# Reading a nanobody interface on a bacterial DUF3168 protein

The nanobody covers an alanine-rich helix bearing arginines, a neighbouring strand and a proline-containing loop on its target, a bacterial DUF3168 domain-containing protein. All structures and binding effects here are computed predictions, not measurements.

Target sequence: MSGRDLSGQLRRAVVAALLADPGVVALVGTRIYDYVPAAPAYPFLRCTTAIASPWEATGAVQGSLVRLQVDAFTKDYGRASAELLAAAVVAALDEADPAIPEGSLVSLQWRQSRLLDDPAEQGVTHGVIEFESIAAV

Starting nanobody: QVQLAETGGGLVQPGGARTLSCAASESISNFFETGWYRQAPGKPRELVAEINRNGNTEYGDSLKGRFTISRDNAANTVNLQMNNLAPEDTALYYCNALAVERKSSKYYWGQGTQVTVSS

Numbering is sequential along each chain, not by an antibody scheme. Every swap is in the binder, and each candidate is built from and compared with the current lead, initially the starting nanobody.

## K106R/Y107R

Problem: In CDR3, K106 grazes target A99, while Y107 lies against target A99, I100 and P101. What happens if both become arginine?

Solution: Predicted binding is reduced, and no reliable pose emerges. Losing the aromatic ring beside a nonpolar loop may matter, but the swaps cannot be separated.

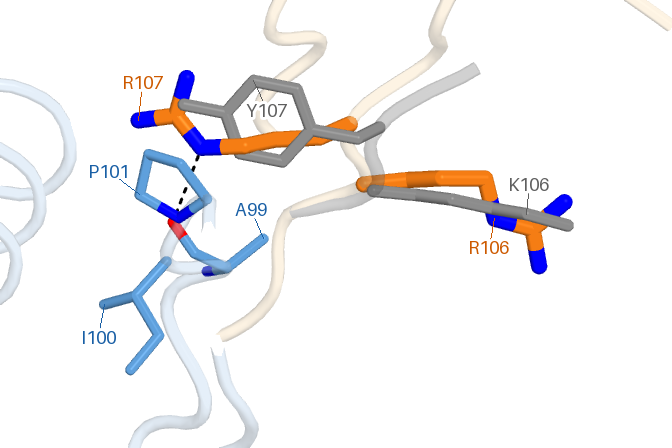
Y107R and K106R near target A99, I100 and P101, with old side chains gray, new ones orange and target residues blue. These views use one predicted model apiece and draw its polar contacts as dashes; some don't hold up in repeat predictions, and the text doesn't count them.

## F32Y/E33F/Y107E

Problem: In CDR1, F32 rests on target A16 and L19, and E33 has no steady partner. Y107 covers the target loop. How does this combination fare?

Solution: The modelled interaction gets weaker, with no dependable placement. Glutamate at 107 plausibly makes a poor cover for the nonpolar loop.

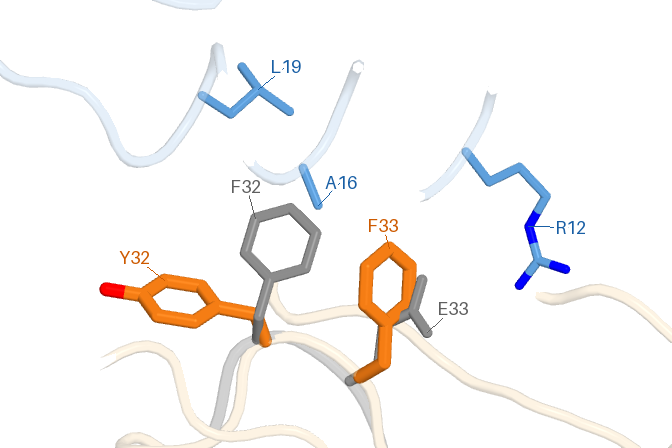
F32Y and E33F overlaid on the lead's pose, near target R12, A16 and L19.

## V100Y/K103S/Y107F

Problem: Binder V100 touches target A20. K103 hydrogen-bonds to the backbone of target A91, D94 and D97 and leans on A96. What follows from replacing both and removing Y107's hydroxyl?

Solution: These swaps are predicted to impair binding, leaving the pose uncertain. Serine is probably too short for lysine's side-chain bonds, and tyrosine may crowd the helix.

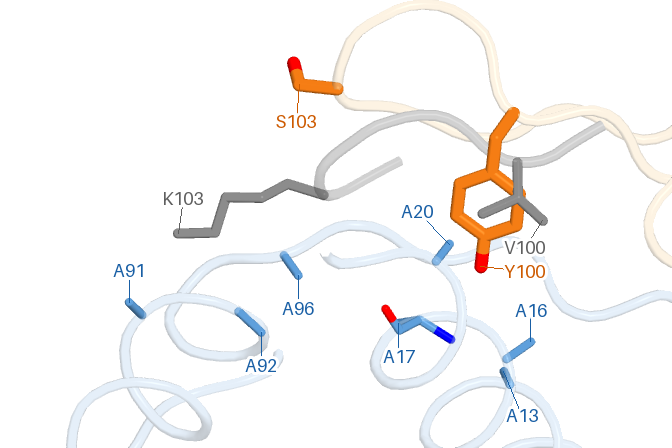
K103S and V100Y overlaid on the lead's pose, near target A16, A20, A91 and A96.

## L98F/K103D/Y107F

Problem: Binder L98 only brushes target A99, K103 bonds to target backbone, and Y107 covers the loop. What do two phenylalanines and a charge reversal do?

Solution: They are expected to reduce affinity, and the binder finds no convincing position. Aspartate cannot donate lysine's hydrogen bonds, which may contribute.

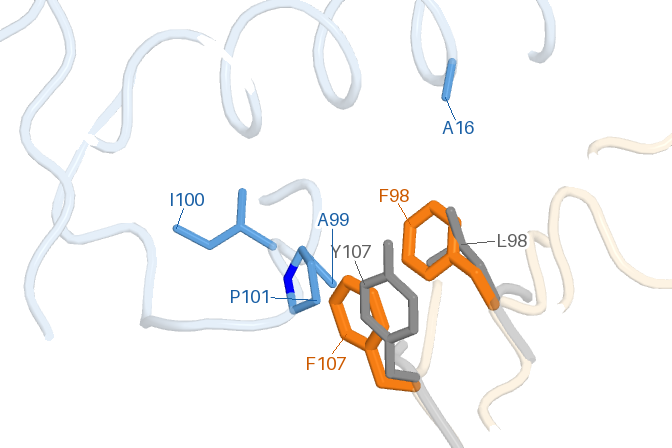
Y107F and L98F overlaid on the lead's pose, near target A16 and A99 to P101.

## E33F/R102K/K106A

Problem: Binder E33 lacks a steady contact, R102 skims target D21 and A91, and K106 grazes target A99. Do such lightly engaged positions matter?

Solution: Predicted binding is reduced, without a trustworthy pose. The sparse original contacts do not explain why.

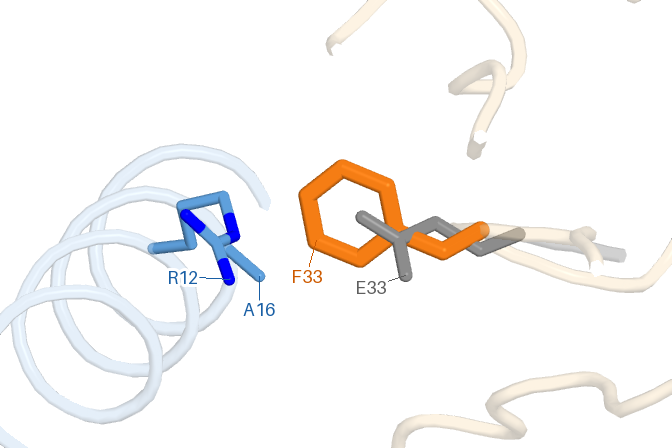
E33F near target R12 and A16.

## F32L/E50F/S104A

Problem: F32 sits on target A16 and L19, CDR2's E50 forms a salt bridge with target R12, and S104 brushes target D97. What if all three carry aliphatic or aromatic replacements?

Solution: The combination is predicted to diminish binding, and the placement becomes unreliable. Leucine may cover less helix, while phenylalanine offers R12 no hydrogen-bond partner.

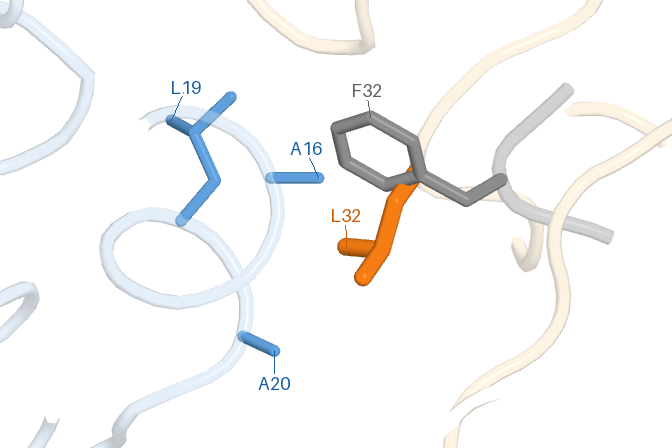
F32L near target A16, L19 and A20.

## E50Q/N56D/S104H

Problem: E50 pairs with target R12, N56 in CDR2 has no steady contact, and S104 barely reaches target D97. What comes of these polar replacements?

Solution: Predicted binding is improved, and this candidate becomes the current lead. H104 hydrogen-bonds to D97, Q50 only grazes R12, and D56 remains unengaged. The new bond may help, though no swap is isolated. The salt bridge from position 50 appears dispensable.

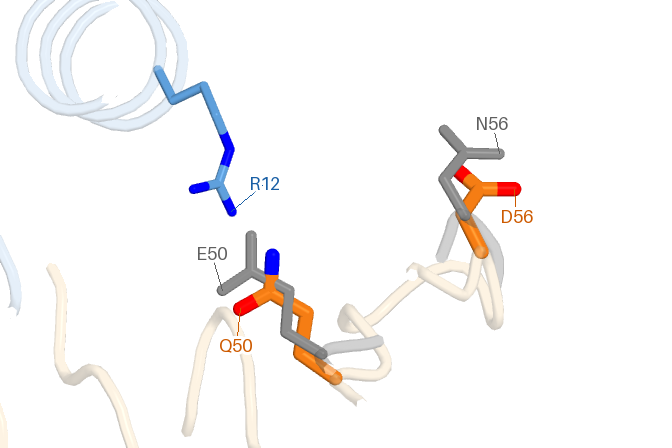
E50Q and N56D near target R12.

## F32Y/L98Y/Y107R

Problem: Binder F32 contacts target A16 and L19, L98 skims target A99, and Y107 lies along A99 to P101. What results from two new tyrosines and an arginine?

Solution: The modelled interaction gets much weaker, with no credible pose. Y107R again appears in a losing combination, but its share of the loss is unknown.

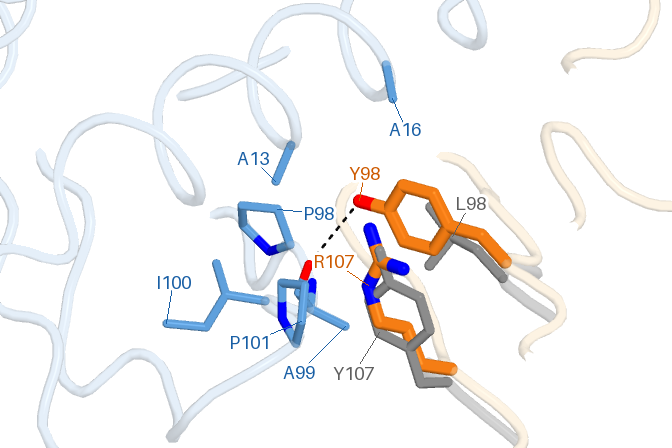
Y107R and L98Y near target A13, A16 and P98 to P101.

## F32Y/N54G/L98Y

Problem: Binder F32 still rests on the helix and L98 beside target A99, while N54 in CDR2 has no steady partner. What if the same tyrosines come with N54G?

Solution: This candidate is predicted to improve binding and becomes the current lead. Y32 keeps A16 and L19. Y98 packs against target A16 and A99 and hydrogen-bonds to A99's backbone, although binder V100 loses target A20. G54 makes no steady contact. Y98's ring plausibly helps by spanning helix and loop, and the previous loss seems to reflect Y107R, the absence of G54, or both.

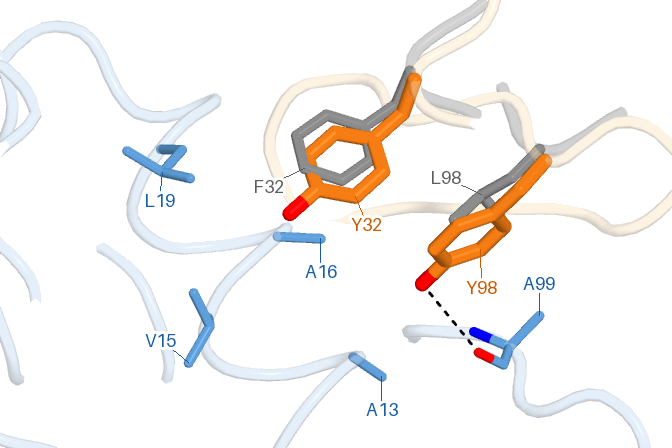
F32Y and L98Y near target A16, L19 and A99.

## D56N/Y107R

Problem: Binder D56 has no steady contact, and Y107 covers target A99 to P101. What happens when 56 returns to asparagine and 107 becomes arginine?

Solution: Predicted binding is greatly improved, making this the current lead. The pose shifts. N56 hydrogen-bonds to the backbone of target I32, and R107 retains the loop packing while bonding to A99's backbone. Binder Y32 gains target A20, framework R45 forms a salt bridge with target E102, and Q50 hydrogen-bonds to R12.

Y98's backbone bond disappears, as do binder V100's contact with A16 and binder R102's salt bridge with target D21. Arginine can both pack with its stem and donate hydrogen bonds, but its earlier losses suggest that it needs the right surroundings, perhaps G54 and N56 together.

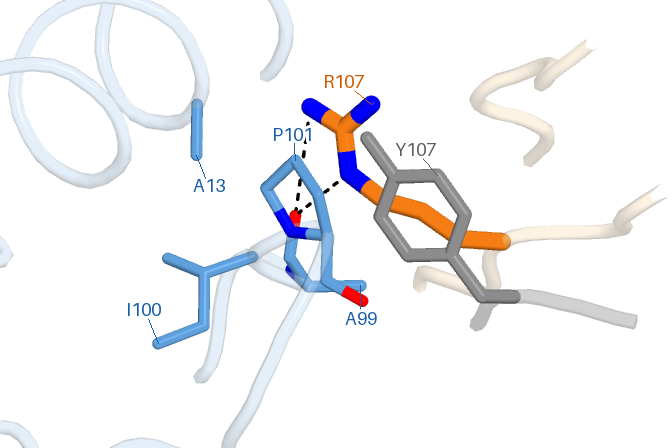
Y107R near target A13, A99, I100 and P101.

## Q50W/E58W/R107E

Problem: Q50 bonds to target R12, and R107 grips the loop. Binder E58 forms salt bridges with target R11 and R12 but sits near the like-charged D34. How do two tryptophans and a glutamate fare?

Solution: They are expected to reduce affinity sharply, and no settled pose remains. The arginines probably miss their polar partners, and glutamate cannot donate R107's hydrogen bond.

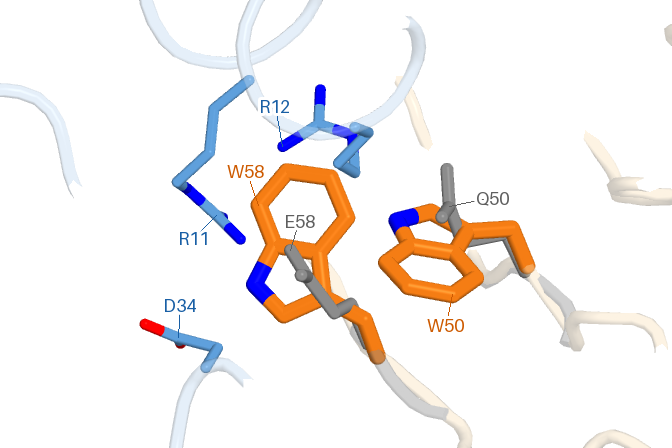
E58W and Q50W overlaid on the lead's pose, near target R11, R12 and D34.

## Y32I/Y98L/K106I

Problem: Binder Y32 covers target A16, L19 and A20, Y98 covers target A16, P98 and A99, and K106 grazes A99. Can aliphatic side chains serve here?

Solution: Predicted binding is greatly reduced, with the placement in doubt. Smaller branched groups may cover the shallow alanine surface less well than flat rings.

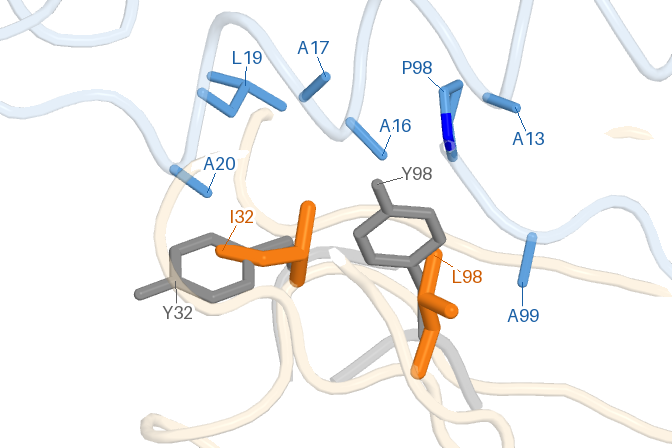
Y32I and Y98L near target A16, L19, A20, P98 and A99.

## Y32F/E33F/Y98L

Problem: Binder Y32 and Y98 flank target A16, and E33 lightly touches target R12, A13 and A16. What if the tyrosines revert and 33 becomes aromatic?

Solution: The modelled interaction gets far weaker, without a reliable pose. Losing Y98's ring is a plausible cause, though E33F has also appeared only in losing candidates.

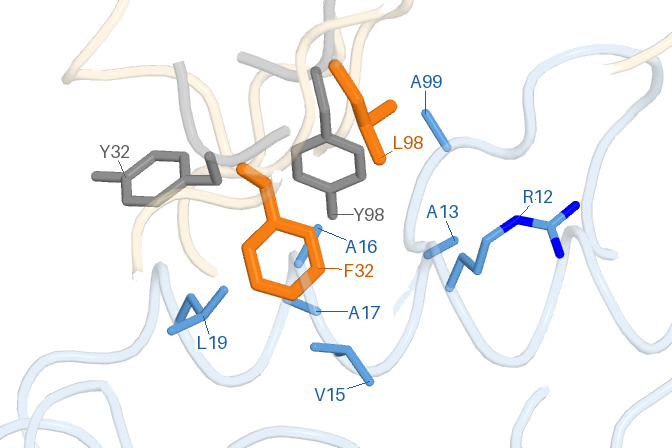
Y98L and Y32F overlaid on the lead's pose, near target A16, L19 and A99.

## E33D/R107K

Problem: E33 skims the target helix, while R107 packs along the loop and bonds to A99's backbone. What do charge-preserving swaps do?

Solution: They are predicted to impair binding severely, and the pose is unresolved. Charge alone seems insufficient: arginine's flat tip, glutamate's reach or both may matter.

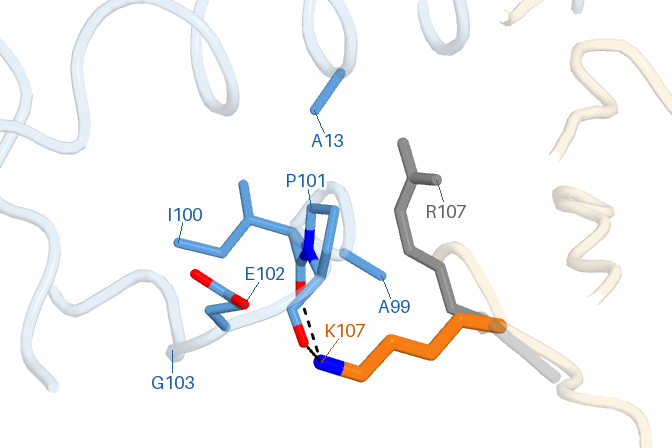
R107K near target A13 and A99 to G103.

## E33Q/R53E/Y98V

Problem: E33 brushes the helix, CDR2's R53 grazes target L19 and T30, and Y98 spans helix and loop. What is the effect of changing all three?

Solution: Predicted binding is greatly reduced. Q33 bonds to target R12's backbone and packs on A16, E53 keeps the same faint contacts, and V98 barely reaches A16. Binder L47, V100 and K103 gain contacts with target R12, A20 and A91 respectively, but the R45–E102 salt bridge and Q50–R12 bond vanish. The gains apparently cannot offset these losses and the missing ring.

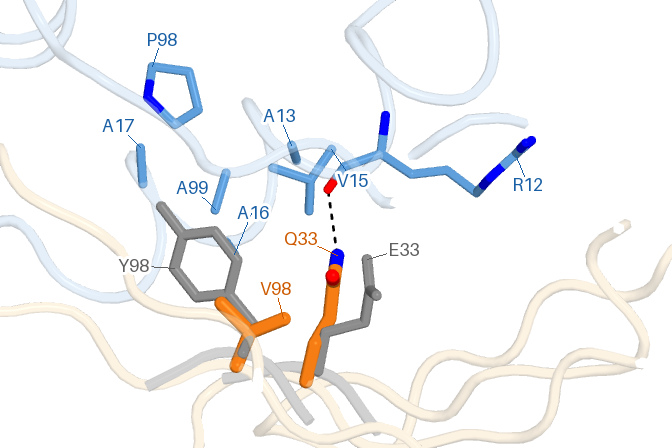
Y98V and E33Q near target R12, A16, P98 and A99.

## What this target wants from a binder

The best design is the D56N/Y107R candidate, which differs from the start by F32Y/E50Q/N54G/L98Y/S104H/Y107R. Its predicted binding is greatly improved, and its interface is modelled with confidence.

Final nanobody: QVQLAETGGGLVQPGGARTLSCAASESISNFYETGWYRQAPGKPRELVAQINRGGNTEYGDSLKGRFTISRDNAANTVNLQMNNLAPEDTALYYCNAYAVERKHSKRYWGQGTQVTVSS

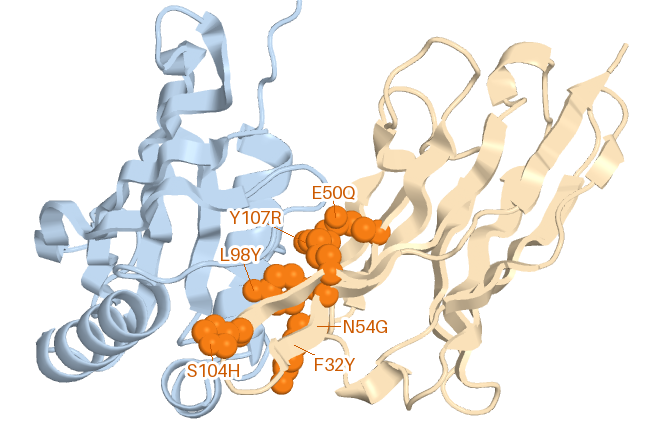
The final complex, with the target pale blue, the binder pale orange and side chains that differ from the start as orange spheres.

On the target helix, the predictions favor broad aromatic cover: binder Y32 over A16, L19 and A20, and Y98 linking A16 to the loop, with N52 also against L19. Around target R11 and R12 they favor polar partners, acidic E58 and neutral Q50, with N56 bonding to the nearby strand.

Along the target loop, they favor arginine at 107 in this setting, S105 for backbone hydrogen bonds, framework Y37 and W109 against P101, and R45 opposite E102.

They disfavor combinations that put aromatics at binder 33, 50 or 58, shrink Y98, or replace R107 with lysine or glutamate. Because every candidate changes several residues, these preferences remain inferences about swaps in context.